The antibody Fv covered a largely helical surface of its target, a tail assembly chaperone, along with the short loop that ends the target chain. This surface combined hydrophobic side chains with several arginines and other charged residues. All structures and effects on binding described here were computed, and none was tested by experiment.

Target sequence: MANTNRRGANTTPEDDAASTTDEPDLDKATVELKWAGLTFTIPKRRGRWPVSALRDFARGRNYEAVVTLIGGEKPWQKLAEKCPTGDAFDEFLDYVRGVIEKECVL

Starting Fv: VH: EVQLQQSGPDLVKPGASVKISCKTSGYNFKGYALHWVKQSHGKSLEWIGGIYAGSGKTSYNQKFKDKATMTVDKSSSTGYMELRSLTSEDSAVYYCTRVGSHVDPISSFAYWGQGTLVTVSS VL: DIQMTQTTSSLSASLGDRVTITCSASQGISNNLNWYQQKPDGTVKLLIYYTSELESGVPSRFSGSGSGTDYSLTISNLEPEDIATYYCQQDLREPVTFGGGTKLEIK

HC and LC denote the binder's heavy and light chains, each numbered sequentially. In the starting model, CDR-H3 lay against target Arg46, Phe57, Asn62, Arg97, Ile100 and Leu106. CDR-H2 met target Glu101 and Lys102, while CDR-L2 faced target Arg55, Ala58 and Arg59. Each mutant was made from, and compared with, the best design so far, called the parent.

## Mutant 1: HC I106L

The HC I106L swap in CDR-H3 was predicted to be strongly deleterious. HC Ile106 had packed against target Arg46 and Leu106, but the mutant could not be placed reliably on the target. Leucine has the same size and branches farther from the backbone, so shape may have mattered in this parent. The swap was dropped.

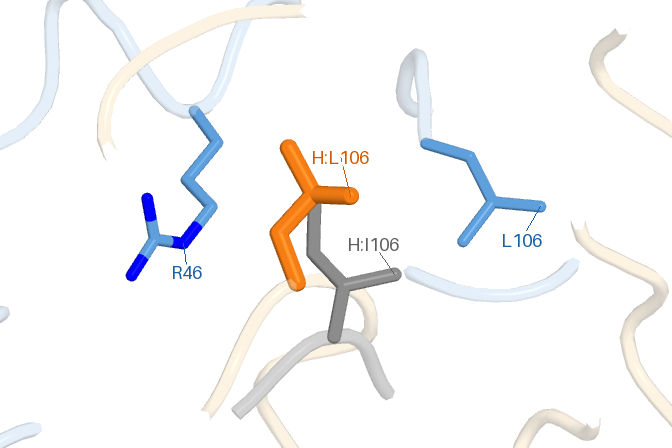
HC I106L beside target Arg46 and Leu106, with the old side chain gray, the new one orange and target residues blue. In every panel, a dashed line is a polar contact in that particular model; the discussion ignores those that don't recur across predictions.

## Mutant 2: HC Y52E, HC S107T and LC S30G

Combining HC Y52E, HC S107T and LC S30G gave a far poorer predicted binder, and the parent was retained. HC Tyr52 had rested on target Glu101, whereas HC Ser107 only grazed target Arg46 and LC Ser30 only grazed target Val51. Losing the tyrosine was the likeliest cause, but this mutant yielded no dependable complex and could not separate the three swaps.

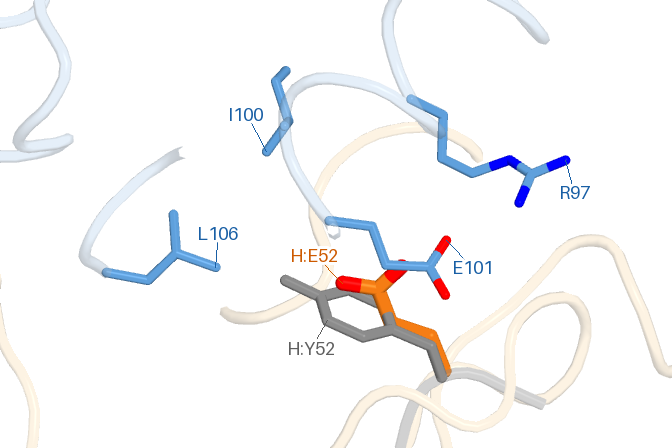
HC Y52E laid onto the parent's pose, near target Arg97, Ile100, Glu101 and Leu106.

## Mutant 3: HC P105I

HC P105I was predicted to be severely damaging and was discarded. HC Pro105 had lain against target Ile100 and Leu106, and with isoleucine the binding arrangement became uncertain. Both residues are nonpolar, but proline is compact and restrains the backbone, which may have helped CDR-H3 fit the target.

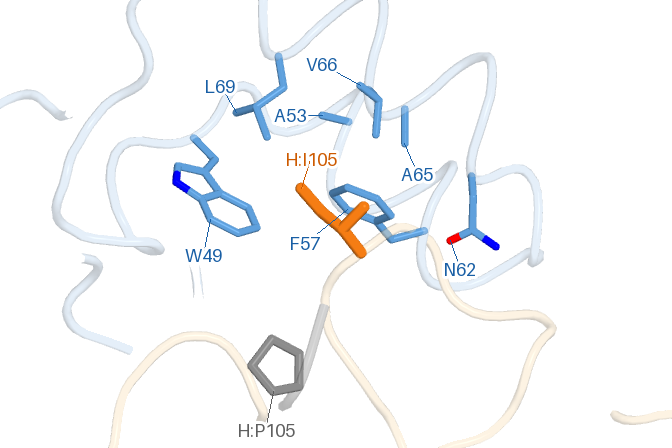
HC P105I laid onto the parent's pose, with target residues including Trp49, Phe57, Asn62 and Val66.

## Mutant 4: HC Y52E

On its own, HC Y52E made a far poorer predicted binder, so the parent stood. The swap replaced an aromatic ring lying on target Glu101 with a negative charge that could repel it, although no reliable model emerged to confirm this. The two serine swaps of mutant 2 were thus unnecessary for a large loss, and their own effects remained unknown.

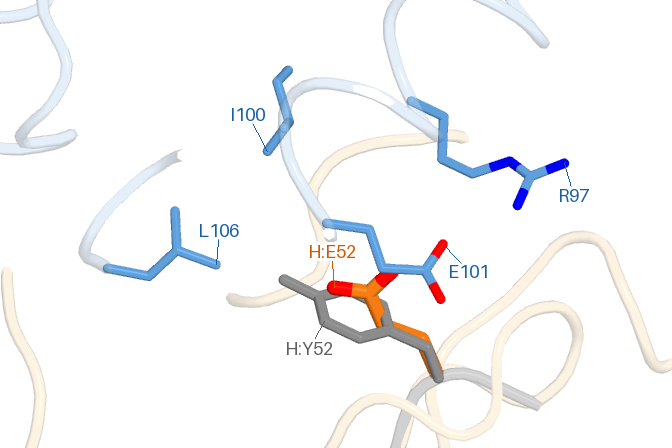
The single swap HC Y52E overlaid on the parent's pose, beside target Arg97, Ile100, Glu101 and Leu106.

## Mutant 5: LC Y50F

In CDR-L2, LC Y50F was predicted to be highly deleterious and was not kept. LC Tyr50 had packed against target Arg55 and Ala58. Phenylalanine preserves the ring and lacks only the hydroxyl, yet the mutant had no convincing placement. The parent's contacts did not explain so large an effect.

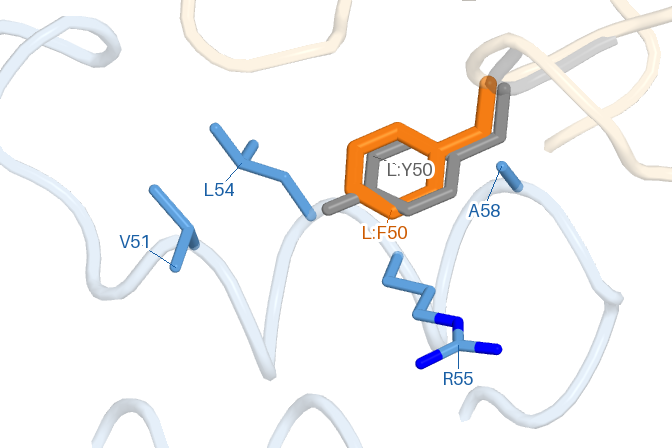
LC Y50F laid onto the parent's pose, near target Val51, Leu54, Arg55 and Ala58.

## Mutant 6: HC D104E

Lengthening an acidic side chain with HC D104E was predicted to be very damaging, leaving the parent unchanged. HC Asp104 had formed a salt bridge with target Arg46 while packing against that residue and target Phe57. The mutant gave no trustworthy complex. Glutamate retains the charge, so its extra methylene may have put the carboxylate out of position.

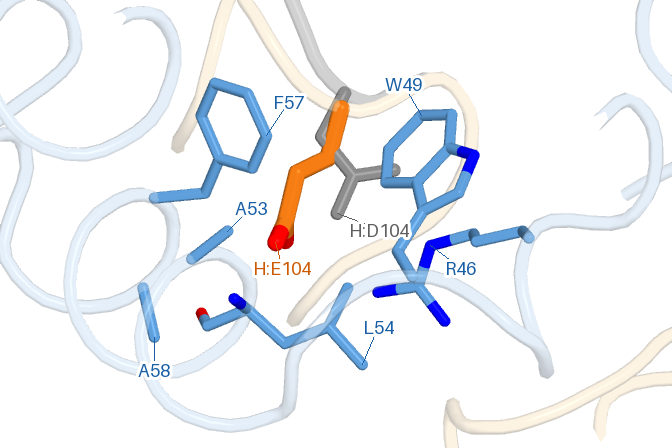
HC D104E overlaid on the parent's pose, among target residues including Arg46, Trp49, Leu54 and Phe57.

## Mutant 7: HC Y52A

The HC Y52A mutant was a much poorer predicted binder and was set aside. Alanine removed the ring that had touched target Glu101, and the Fv could no longer be positioned with confidence. Since alanine is uncharged, repulsion could not explain every loss here. The position appeared to need a side chain that could reach the target and interact favorably.

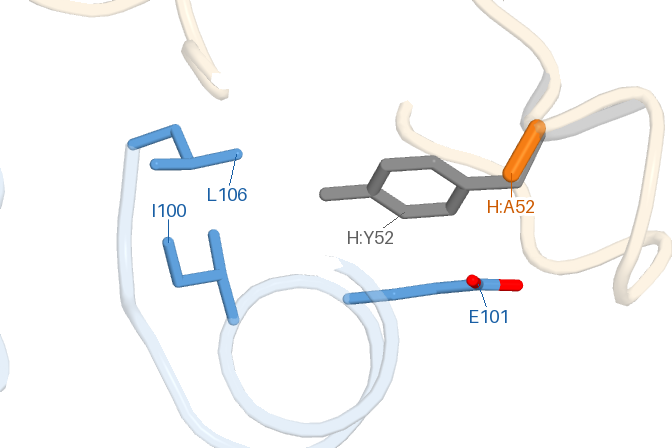
HC Y52A laid onto the parent's pose, beside target Ile100, Glu101 and Leu106.

## Mutant 8: HC V103M

HC V103M in CDR-H3 was predicted to be beneficial, and this mutant became the parent. Valine had packed against target Phe57 and Asn62. Methionine kept those contacts and extended to target Leu93, Val96 and Arg97, suggesting that its long, flexible side chain filled space beyond valine's reach.

Nearby, hydrogen bonds formed between the HC Lys30 backbone and target Arg97, and between HC Ser101 and the backbone of target Phe57. HC His102 lost its hydrogen bonds to target Asp94 and Arg97, and HC Pro105 lost its packing against target Ile100.

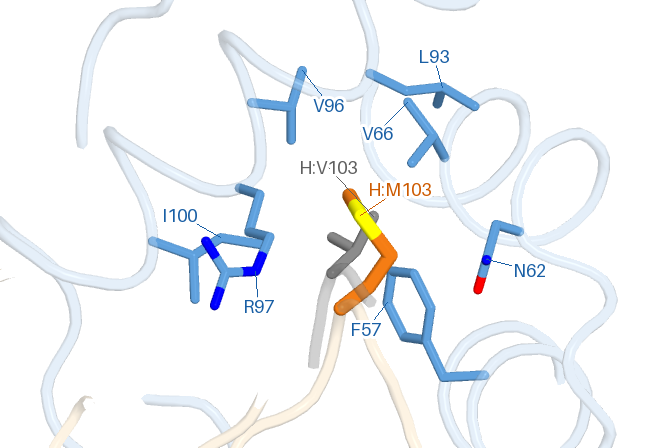
HC V103M among target residues including Phe57, Asn62, Leu93, Val96 and Arg97.

## Mutant 9: LC N32F

A better predicted binder resulted from LC N32F in CDR-L1, and the swap was carried forward. Asparagine had only brushed target Arg46 and Leu54, whereas phenylalanine packed against target Val51, Leu54 and Arg55. The ring probably helped by covering a nonpolar patch of helix.

Elsewhere, LC Tyr50 gained contact with target Ala58, and the HC Gly54 backbone gained a hydrogen bond to target Glu101. HC Lys57 exchanged a hydrogen bond to the target backbone at Glu101 for one at Cys104. The bonds that HC Lys30 and Ser101 had just acquired were lost.

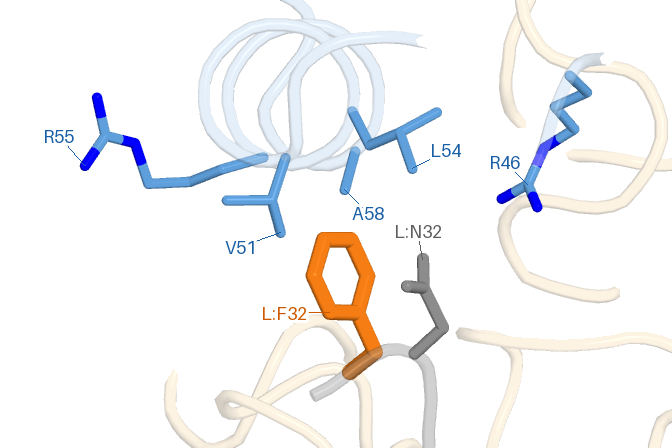
LC N32F beside target Arg46, Val51, Leu54, Arg55 and Ala58.

## Mutant 10: HC G31K

The CDR-H1 swap HC G31K was predicted to be roughly neutral and was not adopted. Glycine had scarcely touched target Arg97, while lysine packed against it and formed a salt bridge with target Asp94. The cost of desolvating and ordering a lysine beside another positive charge may have offset these new contacts.

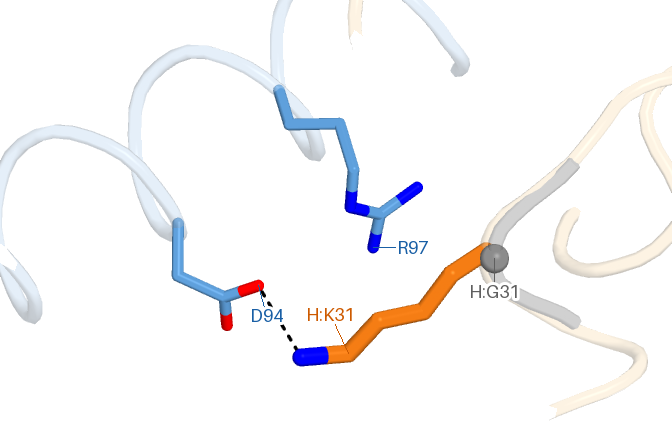
HC G31K with target Asp94 and Arg97.

## Mutant 11: HC M103I

HC M103I was predicted to be strongly deleterious, so methionine stayed. Isoleucine still touched target Phe57 and Asn62, but it lost methionine's contacts with target Val96 and Arg97, and the Fv shifted on the target. Like valine, isoleucine branches near the backbone and has a shorter reach. Together, these variants suggested that the site required length as well as hydrophobicity.

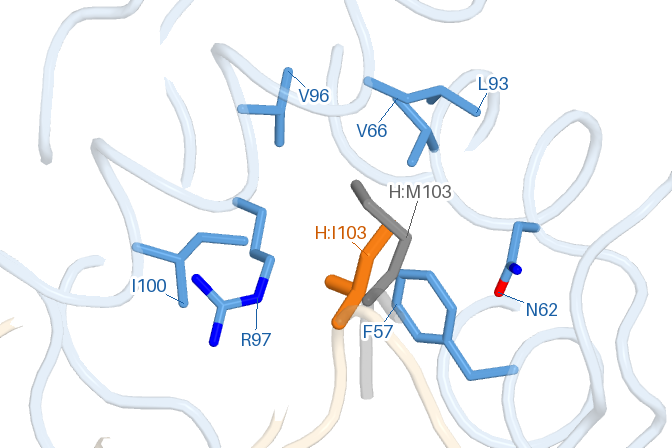
HC M103I among target residues including Phe57, Asn62, Val96 and Arg97.

## Mutant 12: HC H102F

Exchanging rings with HC H102F produced a poorer predicted binder, and histidine was retained. In this parent, HC His102 both packed against target Arg97 and hydrogen-bonded to it. Phenylalanine kept only the packing, so the missing polar contact was a plausible cause. LC Tyr49 also lost contact with target Ala58, although the HC Ile106 backbone gained a hydrogen bond to target Arg46.

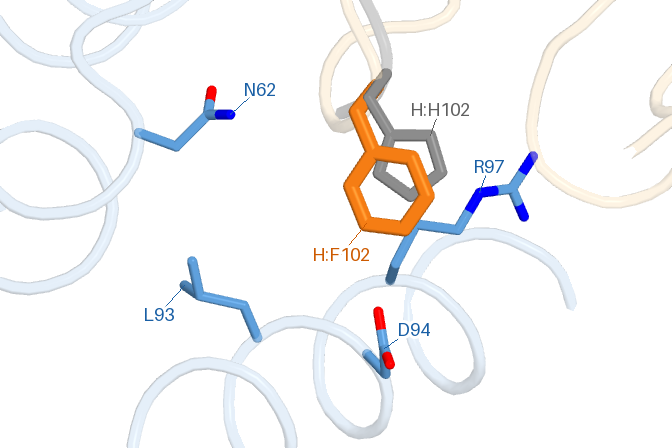
HC H102F near target Asn62, Leu93, Asp94 and Arg97.

## Mutant 13: HC G31L

HC G31L was predicted to be damaging and was dropped. Leucine turned glycine's glancing contact with target Arg97 into packing, and the HC Ile106 backbone gained a hydrogen bond to target Arg46. These gains did not account for the outcome. Possibly bulk here carried a cost that lysine's salt bridge had repaid and leucine could not.

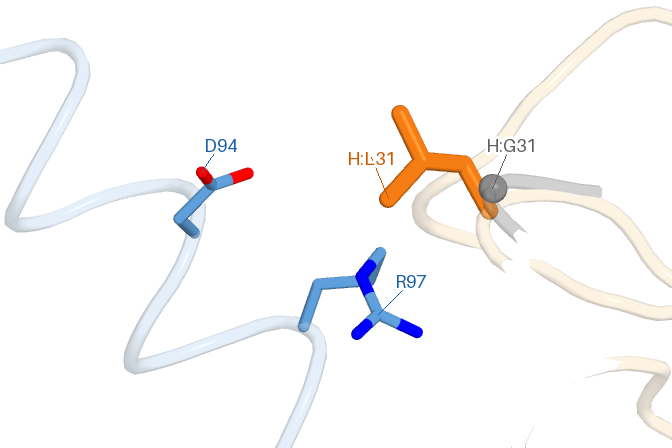
HC G31L with the parent laid onto the mutant's pose, beside target Asp94 and Arg97.

## Mutant 14: HC D104E

Tested in the parent carrying HC Met103 and LC Phe32, HC D104E was again predicted to be severely deleterious. Aspartate had still paired with target Arg46 and packed against target Phe57, whereas glutamate again left the complex uncertain. The same result in two backgrounds supported a strict limit on length, and aspartate stayed.

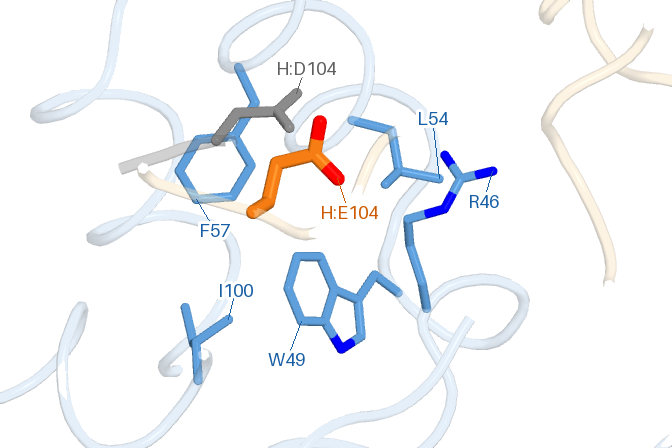
HC D104E with target Arg46, Trp49, Leu54, Phe57 and Ile100.

## Mutant 15: HC D104N

HC D104N gave a far poorer predicted binder and was discarded. Asparagine resembles aspartate in size but lacks the charge needed for a salt bridge with target Arg46, and no reliable binding mode emerged. Glutamate had changed the length and asparagine the charge, so both properties appeared to matter.

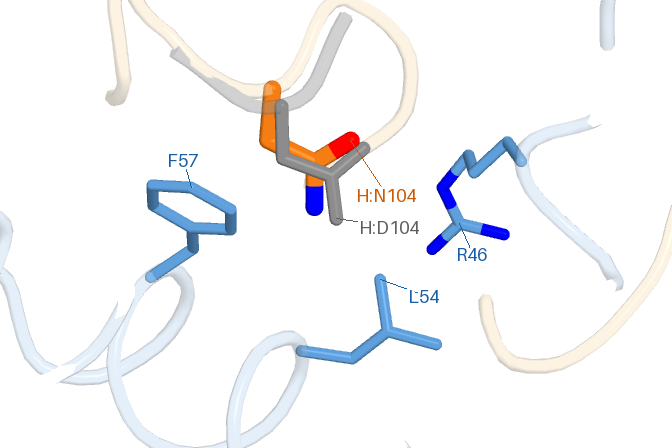
HC D104N laid onto the parent's pose, near target Arg46, Leu54 and Phe57.

## Mutant 16: LC E94A

Trimming a CDR-L3 side chain with LC E94A was predicted to be advantageous, and the mutant became the parent. Glutamate and alanine both packed against target Leu106, so the contacts offered no explanation. One possibility was that a small, uncharged residue sat more comfortably beside this hydrophobic residue at the target's C-terminus.

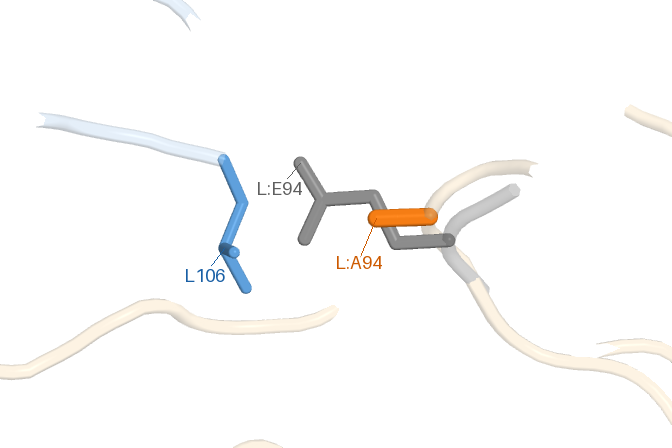
LC E94A beside target Leu106.

## Mutant 17: HC Y52R, HC K57R and HC I106L

Together, HC Y52R, HC K57R and HC I106L were predicted to be beneficial, and all three were kept. HC Arg52 preserved tyrosine's packing against target Glu101 and added hydrogen bonds to the target backbone at Ile100, Glu101 and Cys104. HC Lys57 had bonded to the backbone of target Lys102, and arginine reached that of target Cys104 as well. A target helix ends here, and the free carbonyls at a helix's C-terminal end generally suit positively charged donors.

HC Leu106 maintained isoleucine's packing against target Arg46 and Leu106, and its backbone hydrogen-bonded to that arginine. HC Ser55 gained a hydrogen bond to the backbone of target Glu101, HC Pro105 regained contact with target Ile100, and LC Tyr50 lost contact with target Ala58. No single swap could be credited. HC I106L alone had been predicted to be strongly deleterious in the starting Fv, so its effect either depended on context or was outweighed here.

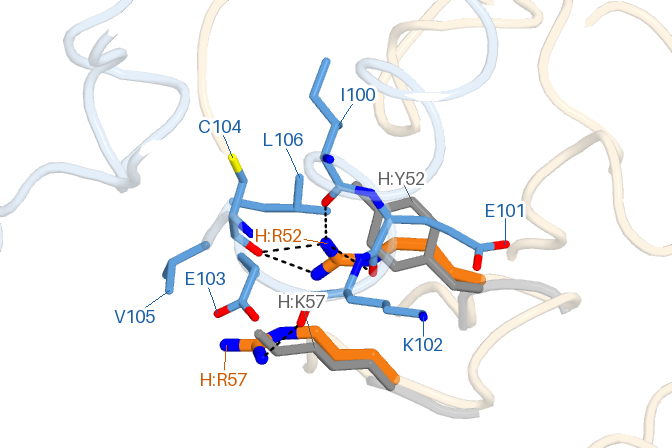
HC K57R and HC Y52R alongside the target segment from Ile100 to Leu106.

## The resulting design and the target's preferences

Mutant 17 was the best design overall, a far better predicted binder than the starting Fv, with a confidently modeled interface. It carried HC Y52R, K57R, V103M and I106L, together with LC N32F and E94A.

Final Fv: VH: EVQLQQSGPDLVKPGASVKISCKTSGYNFKGYALHWVKQSHGKSLEWIGGIRAGSGRTSYNQKFKDKATMTVDKSSSTGYMELRSLTSEDSAVYYCTRVGSHMDPLSSFAYWGQGTLVTVSS VL: DIQMTQTTSSLSASLGDRVTITCSASQGISNFLNWYQQKPDGTVKLLIYYTSELESGVPSRFSGSGSGTDYSLTISNLEPEDIATYYCQQDLRAPVTFGGGTKLEIK

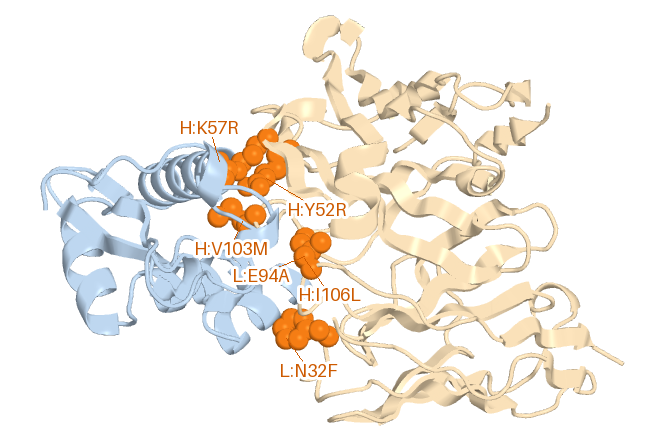
The whole final complex, with the target pale blue, the binder pale orange and side chains that differ from the start as orange spheres.

The predictions favored an interface centered on CDR-H3, with a short acid, HC Asp104, paired with target Arg46, and a long hydrophobic residue, HC Met103, stretching from target Phe57 to Val96 and Arg97. Beside them, polar HC His102 and compact HC Pro105 were preferred. On the light chain, they favored an aromatic ring at position 32 against target Val51 and Leu54, tyrosine over phenylalanine at 50, and alanine over glutamate at 94. Arginines at HC 52 and 57, bonding to the end of the target helix, were supported only as a set with HC Leu106.

The models argued against changing the length or charge of HC Asp104, and against short branched residues at HC 103, glutamate or alanine at HC 52, phenylalanine at HC 102 and isoleucine at HC 105. They also disfavored HC I106L as a lone swap in the starting Fv. Enlarging HC Gly31 brought no predicted benefit with lysine and a loss with leucine, even though both added contacts.